Substitutions in a nanobody against a Bacillaceae DUF771 protein

A tyrosine at the end of a helix marked the site on the target, a DUF771 domain-containing protein from Bacillaceae. An arginine lay one turn before it, and after it came a polar loop, a short hydrophobic strand and a proline-phenylalanine pair.

Target sequence: MKLSLHDLPVSEQAVYTALKELPLEEKKTLWRLLQYTNKDHICLIPFPTANVAALNAKNIIVENPNYRGSGKSYYVLRNAPHLMKKLQAFAGRPNPLS

Starting nanobody: QVQLQESGGGLVQPGGSLRLSCAASGFTVRNYFMSWVRQAPGEGREWVSYIPPDGGEAYYADSVKGRFTIARDNVKNTLYLLMDSLKSDDTAVYYCARFPVYRRGSSKYVGTEVWGQGTQVTVSS

The two are predicted to dock like this:
């Protein structure tokens, strides 16, 4: 199955294009984060790697200010909910951003 | 009740090896981020390694990469840290920790942060 730009609302197409332009390791990292991102766009990891920090610096993910525990929590693709659901539906398949 | 019990620490010479174990009860280790964190005397806690739920790729701090291996035994419900080429800088109390997991299709996360009591590793000549 292949993700097409035309499967997305117009408002999310620019977001999809921006994701396709990410360096390969950042695309892989985003793909892994999506496997642990809930329907409210929240993920939690024990430690942010350099690639996670790079995604944060590009505002692809945004640190969750309401999290107070150990580790780091991020909002993922809040401006592109349809894109997020489609990407998550590829679980167990090749990364559609590559 | 949810518990983590570390074991396997001890005194070892530089260049030596140890295997730490973390026996879990009250939950299934496969379903969580499981991690090792260490704390040397007078210092803060330092991340060592973590393993994501169900088949995720393990991650390591740069200071231990290539020397330490995190592993999960789902049959024994146990997390391991295999430590090779130990240095004096590795001397610390090592804690096992469970972290909450946010799940796709849910607004809630599963579990809470849980820590073991720690096991002492001392690397000394």
């Amino acid at each position: 199955m292949k993700l097409s730009l035309h499967d997305l609302p117009v408002s999310e197409q620019a977001v999809y294009t921006a994701l396709k332009e990410l360096p390969l390791e950042e695309k892989k990292t985003l793909w892994r984060l999506l496997q642990y991102t809930n329907k409210d766009h929240i993920c939690l990891i024990p430690f942010p790697t350099a690639n996670v920090a790079a995604l944060n610096a590009k505002n692809i993910i945004v640190e969750n200010p309401n999290y107070r525990g150990s580790g780091k929590s991020y909002y993922v693709l809040r401006n592109a909910p349809h894109l997020m659901k489609k990407l998550q539906a590829f679980a167990g398949r090749p990364n559609p951003l590559s | 009740q949810v518990q983590l019990q570390e074991s396997g620490g001890g005194l070892v010479q530089p260049g030596g090896s140890l295997r730490l174990s973390c026996a879990a009860s009250g939950f299934t280790v496969r379903n969580y981020f499981m991690s090792w964190v260490r704390q040397a005397p007078g210092e803060g806690r330092e991340w060592v390694s973590y393993i994501p739920p169900d088949g995720g790729e393990a991650y390591y701090a740069d200071s231990v990469k290539g020397r330490f291996t995190i592993a999960r035994d789902n049959v024994k419900n146990t997390l391991y840290l295999l430590m090779d080429s130990l240095k004096s800088d590795d001397t610390a109390v090592y804690y096992c920790a469970r972290f909450p997991v946010y799940r796709r299709g849910s607004s809630k996360y599963v579990g809470t942060e849980v820590w073991g009591q720690g096991t002492q590793v001392t690397v000394s000549s």

All structures and binding outcomes described here were computed, and none was measured.

In the starting model, binder F33, P52 and P53 gathered around that tyrosine, target Y36, while binder E57 paired with target R32. Binder W47 and Y50 covered target P46 and F47, and CDR3 lay across the strand, with P100 and Y102 against target L44. This design was the first baseline, meaning the best so far, from which each mutant was made and against which it was judged.

The first mutant was F33S+F99L. Binder F33, in CDR1, had rested on target Y36 and P46, and F99, in CDR3, on target P46 and S70. The pair scored far below the baseline and was dropped. No reliable pose emerged, so new contacts could not be read. Removing both rings probably left the surface around P46 poorly covered, though this mutant could not apportion the loss.

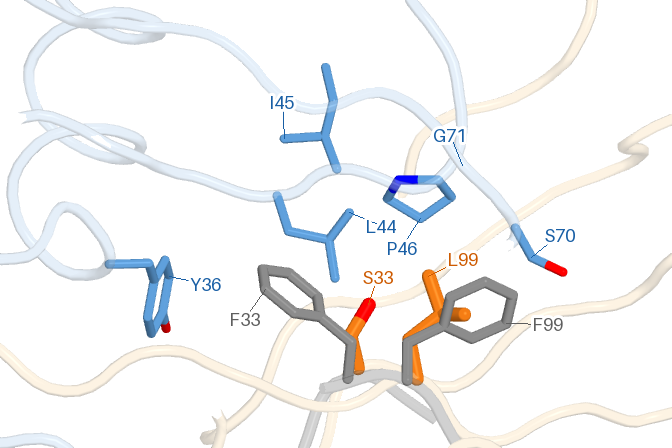
F33S+F99L near target Y36, L44, I45, P46, S70 and G71, with old side chains in gray, new ones in orange and target residues in blue. Throughout, dashed lines are the polar contacts of just the one model drawn; the discussion ignores those that don't recur across predictions.

E57D shortened the CDR2 acid that formed a salt bridge with target R32. Predicted affinity stayed about the same, and E57 was retained. The aspartate kept the bridge and also lay against the arginine, whose long, flexible side chain could apparently meet either acid.

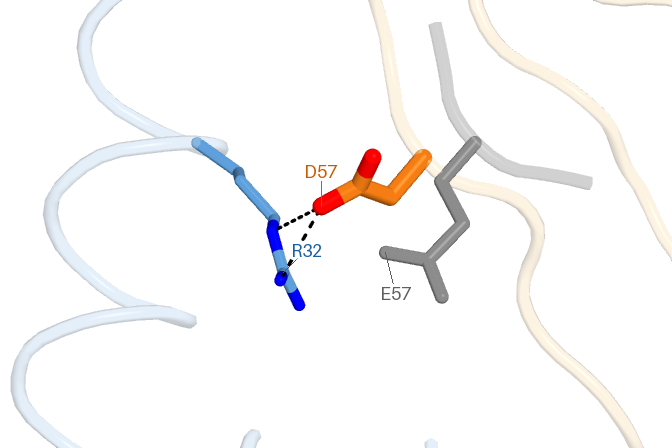
E57D beside target R32.

S106T added a methyl group to a CDR3 serine that only grazed target N38 and K39. The predicted effect was neutral, leaving the baseline unchanged. Threonine made the same faint contacts, probably with little surface to bury. Elsewhere, binder R104 lost its hydrogen bond to target Q35.

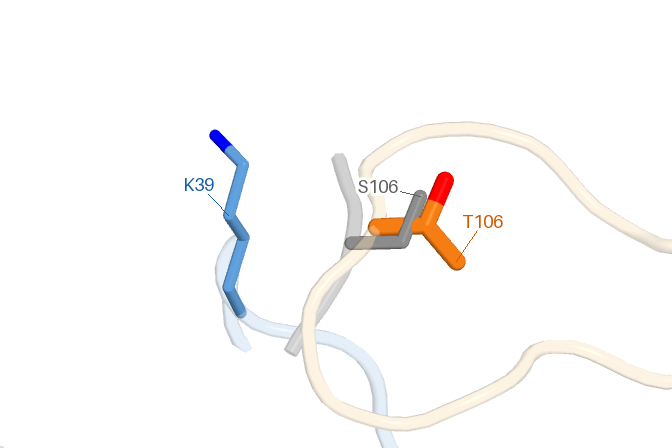
S106T beside target K39.

F33Y+S107T put a hydroxyl on the ring that touched target Y36 and P46, and enlarged a CDR3 serine at the fringe of target N38, K39 and D40. The mutant scored level with the baseline and was set aside. Y33 kept P46 but left Y36, and T107 remained peripheral. Binder P52 also lost target Y36 and R104 its bond to target Q35, while binder Y50 gained a hydrogen bond to the backbone of target F47. These shifts may have balanced.

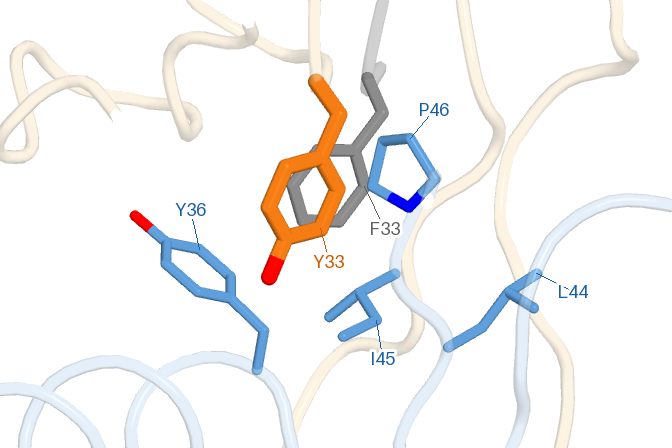
F33Y with target Y36, L44, I45 and P46.

S106Q+S107R placed long polar side chains where the two serines had skimmed the target loop from N38 to D40. The pair was predicted to be harmless, without a benefit worth keeping. Q106 made a backbone-to-backbone hydrogen bond with target K39. R107 bonded through its backbone to target N38, leaned on K39 and formed a salt bridge with D40. Binder Y50 gained its bond to target F47, but R104 left target Q35. Exposed polar contacts often barely repay the cost of displacing water, which may have applied here.

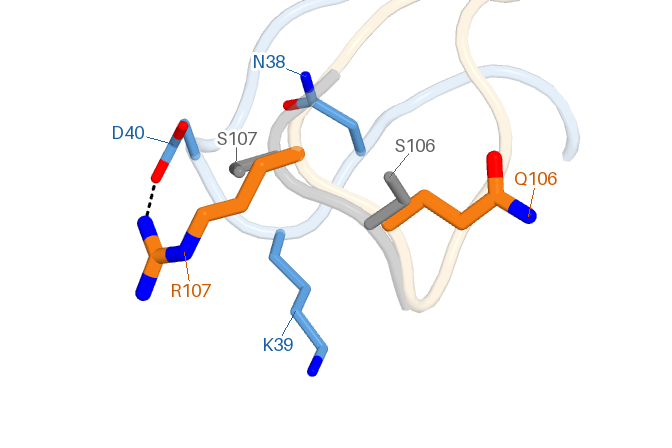
S106Q+S107R along target N38, K39 and D40.

V110I enlarged a CDR3 residue that had no lasting contact with the target. Predicted affinity hardly moved, so valine stayed. Isoleucine found no steady contact either, and its extra carbon presumably had nothing on the target to cover.

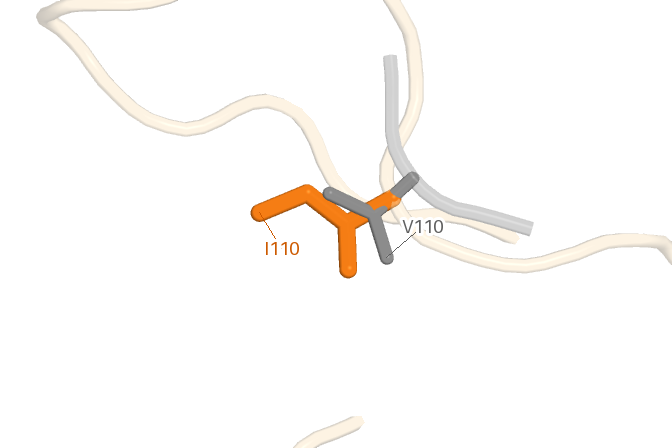
V110I, with no target residue near enough to be drawn.

N31K+S107T combined a positive charge at a CDR1 position clear of the target with threonine at the serine bordering target N38, K39 and D40. This mutant was expected to be neither a stronger nor a weaker binder, and it was not kept. K31 found no partner, T107 brushed N38 and D40, and binder R104 lost its bond to target Q35. Both substitutions seemed too peripheral to matter.

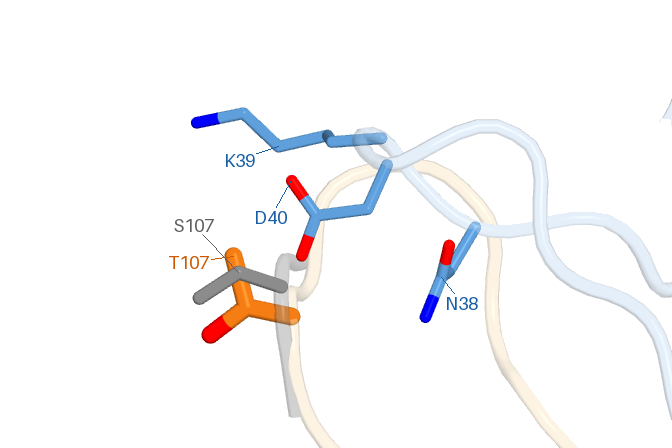
S107T near target N38, K39 and D40.

F99N exchanged the CDR3 ring lying on target P46 and S70 for a small amide. It scored about even with the baseline, which stood. N99 still touched P46 but gave up S70, and the bond from binder R104 to target Q35 disappeared. A ring at 99 thus appeared dispensable, casting suspicion on F33S in the first mutant.

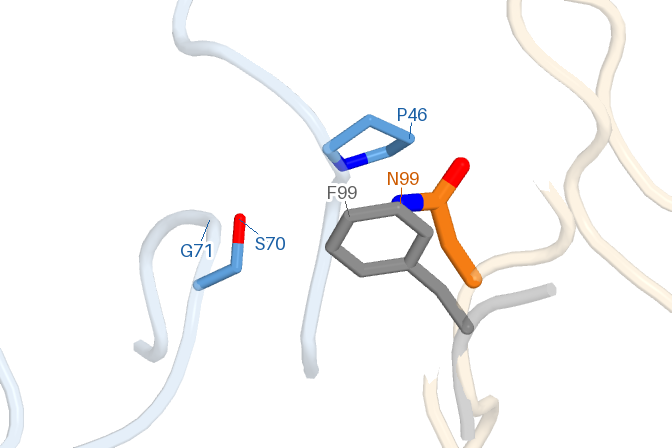
F99N with target P46, S70 and G71.

P52F introduced a large aromatic ring at a CDR2 proline that had touched target Y36. Predicted affinity increased, and this mutant became the baseline. F52 reached both target R32 and Y36. Binder F33 added contact with target I45, Y50 bonded to the backbone of target F47, and the S107 backbone bonded to target N38, although R104 lost target Q35. The phenyl ring probably covered a helix face that proline was too small to span, since both tyrosine and arginine offer flat surfaces to an aromatic group.

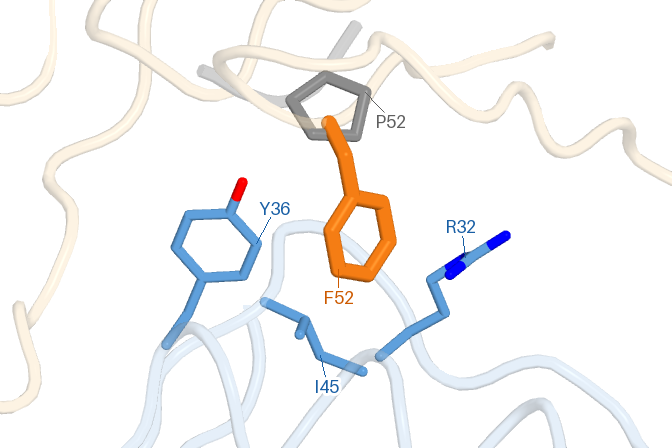
P52F with target R32, Y36 and I45.

P53I altered the neighboring CDR2 proline, which now lay against target Y36 and hydrogen-bonded to it through the backbone. The substitution was predicted to be harmful and was discarded. Isoleucine still touched Y36, but the hydrogen bond was gone, as were the links from binder F33 to target I45 and from binder S107 to target N38. Proline's restricted backbone may have held the turn in a shape that hydrophobic bulk could not reproduce.

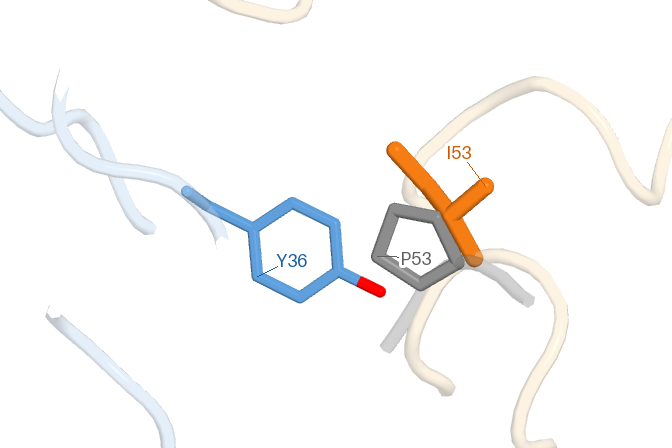
P53I beside target Y36.

R104P+S106T changed two CDR3 residues. R104 had rested on target Q88 and bonded to its backbone, while S106 shared a backbone hydrogen bond with target K39. The predicted effect was positive, and both substitutions joined P52F in the baseline. P104 sat against target Q35 and Q88, T106 preserved the K39 bond, and binder E113 gained a hydrogen bond to target Y67. Proline may have stiffened the loop while supplying a compact contact surface. The earlier neutral result for S106T fitted that reading, but it came from a different baseline, and R104P was not tested alone.

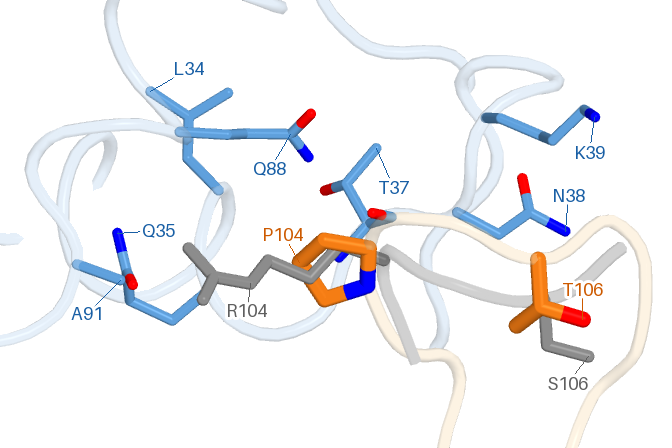
R104P+S106T among target residues including Q35, N38, K39 and Q88.

In F33V+D54V, valines replaced the CDR1 ring spanning target Y36, I45 and P46 and a CDR2 aspartate hydrogen-bonded to Y36. Predicted affinity decreased, so neither was kept. V33 reached only P46, and V54 had no stable contact. Binder P53 lost its bond to target Y36, and E113 its bonds to target Y67 and the S70 backbone. New contacts from binder W47 to target P46 and from F99 to target I45 evidently did not compensate. Uncovering Y36 was a plausible cause, to which either substitution could have contributed.

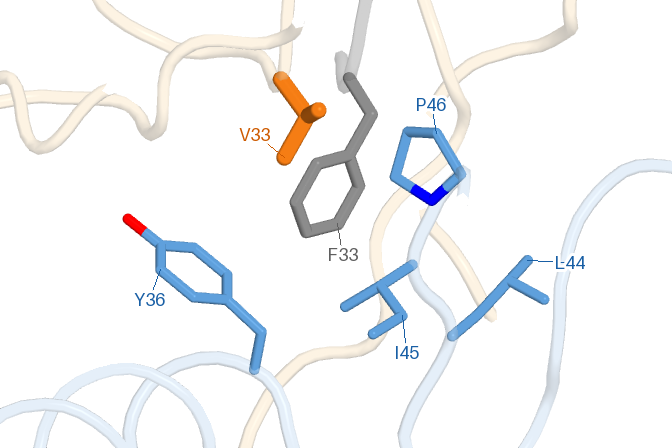
F33V with target Y36, L44, I45 and P46.

F52P+D54S restored the original proline in place of the ring on target R32 and Y36, and shortened the aspartate bonded to Y36. The mutant was expected to be a weaker binder and was rejected. P52 touched only Y36, and S54 made no steady contact. Binder F33 lost target I45, P53 its bond to target Y36, and F99 a contact with target L44. The result agreed with the earlier gain from F52, though D54S may have shared in the loss.

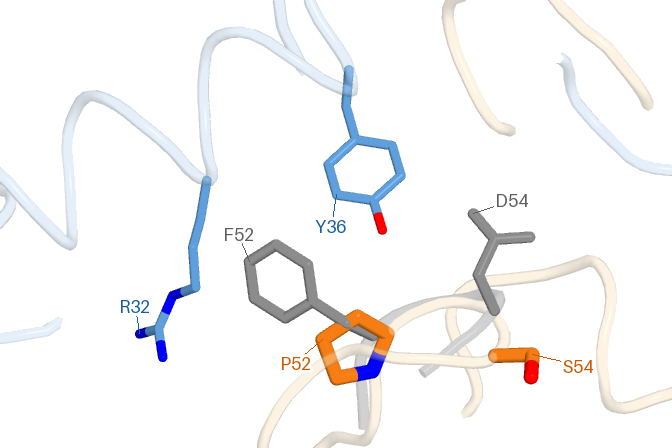
F52P+D54S beside target R32 and Y36.

S107T was then made alone. In this baseline, the CDR3 serine bonded to target N38 through its backbone and to D40 through its side chain. The predicted effect was negligible, and serine stayed. Threonine kept the N38 bond and traded the D40 bond for contact with target K39, while binder W47 picked up target P46. The exchange appeared roughly even.

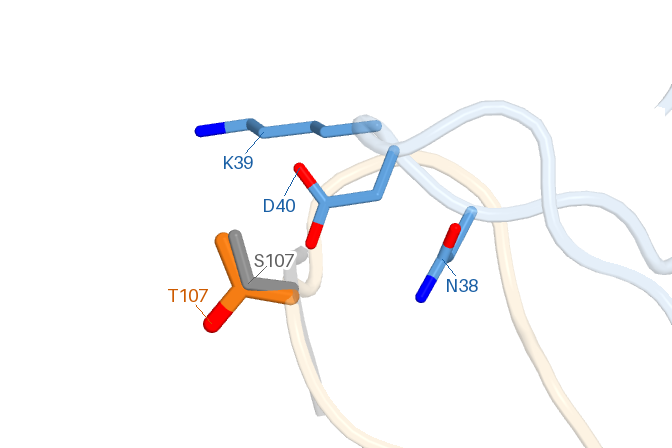
S107T alongside target N38, K39 and D40.

S107T+Y109A repeated that substitution at the serine bonded to target N38 and D40, and also trimmed a CDR3 tyrosine with no persistent target contact. It scored above the baseline and replaced it. T107 held only the N38 bond, A109 stayed clear of the target, and binder F99 lost target L44. Because S107T alone had been neutral on the same baseline, Y109A made the difference, by itself or together with threonine. The contacts did not explain the gain; an effect on loop shape was one possibility.

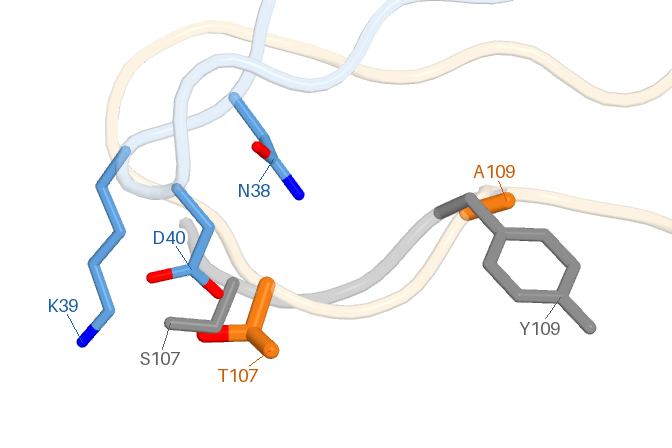
S107T+Y109A with target N38, K39 and D40.

F99L+T107S replaced the CDR3 ring on target P46, S70 and G71, and reverted the threonine whose backbone bonded to target N38. Predicted affinity was essentially unchanged, and the baseline held. L99 touched target L44, P46 and S70, S107 recovered the D40 bond, and binder V101 lost contact with target Y36. Leucine seemed an adequate substitute at 99, again suggesting that F33S had been the costly part of the first mutant.

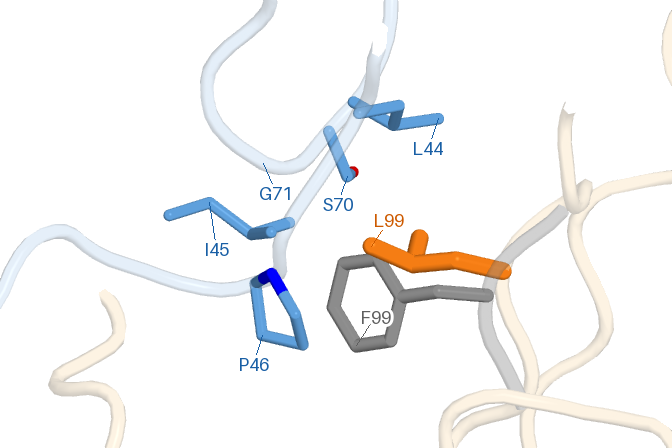
F99L with target L44, I45, P46, S70 and G71.

E57W+R103S removed two charges: the CDR2 glutamate salt-bridged to target R32 and a CDR3 arginine lying against target Y36. Together they were predicted to be harmless but no help, and they were not carried forward. W57 lay on R32, S103 only brushed the target from Q35 to K39, and binder P53 lost its bond to Y36. An indole against arginine may have made up for the salt bridge through a cation-pi interaction.

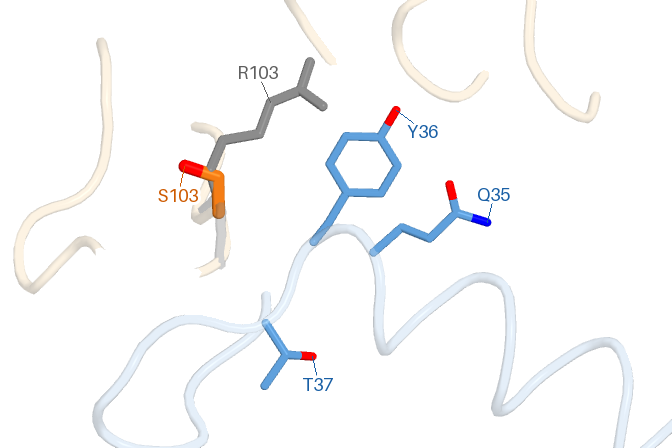
R103S near target Q35, Y36 and T37.

E57Y+P100S changed the same partner of target R32 along with the CDR3 proline resting on target L44. The mutant scored close to the baseline and did not displace it. Y57 stayed against R32 without a salt bridge, and S100 scarcely reached L44. A ring again seemed able to stand in for the acid, and binder Y102 may have kept enough of L44 covered.

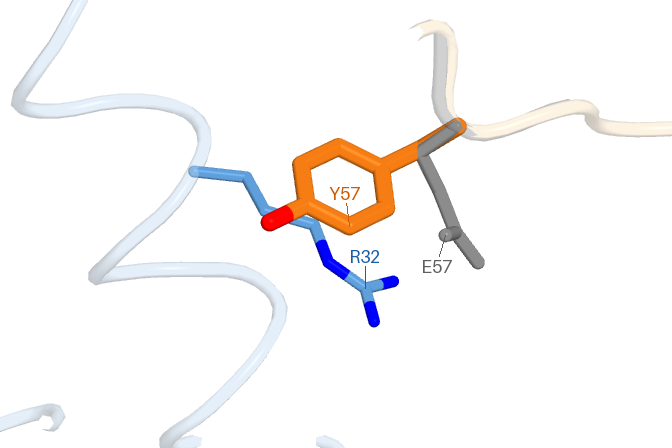
E57Y beside target R32.

The best design overall was P52F+R104P+S106T+S107T+Y109A. It scored far above the starting nanobody, and its interface was predicted with confidence.

Final nanobody: QVQLQESGGGLVQPGGSLRLSCAASGFTVRNYFMSWVRQAPGEGREWVSYIFPDGGEAYYADSVKGRFTIARDNVKNTLYLLMDSLKSDDTAVYYCARFPVYRPGTTKAVGTEVWGQGTQVTVSS

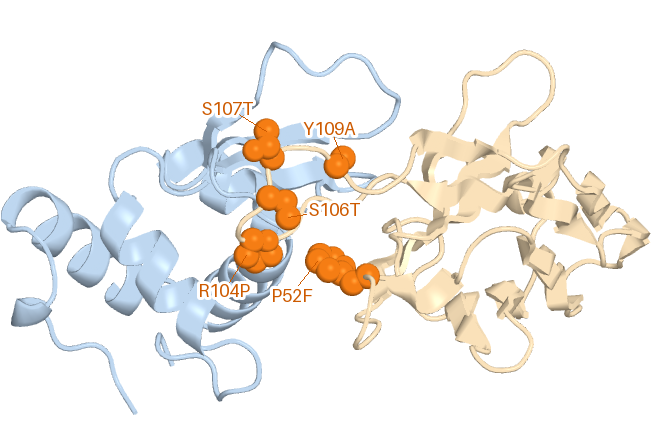
The whole final complex, with the target in pale blue, the binder in pale orange and the side chains that differ from the start as orange spheres.

The predictions chiefly favored enclosing target Y36 and its neighbors. That meant phenylalanine at binder 52 to span target R32 and Y36, proline at 53, and probably an aromatic ring at 33 over target P46 and aspartate at 54 to bond with Y36. Binder 57 could meet target R32 with either an acid or an aromatic ring. Binder W47, Y50 and Y102 covered the target's hydrophobic stretch from I42 to F47, and E113 bonded to target S70, but these were never varied.

In CDR3, the predictions favored proline at 104, against target Q35 and Q88, together with threonine at 106, and alanine over tyrosine at 109. Binder 106 and 107 held the target's polar loop mainly through their backbones, and longer polar side chains there brought no predicted gain. Position 99 was permissive, as 100 and 103 appeared to be in paired substitutions. The changes to avoid were replacing P53 and the combinations that shrank F33 or F52 or removed D54, all of which altered the binder's side chains around target Y36.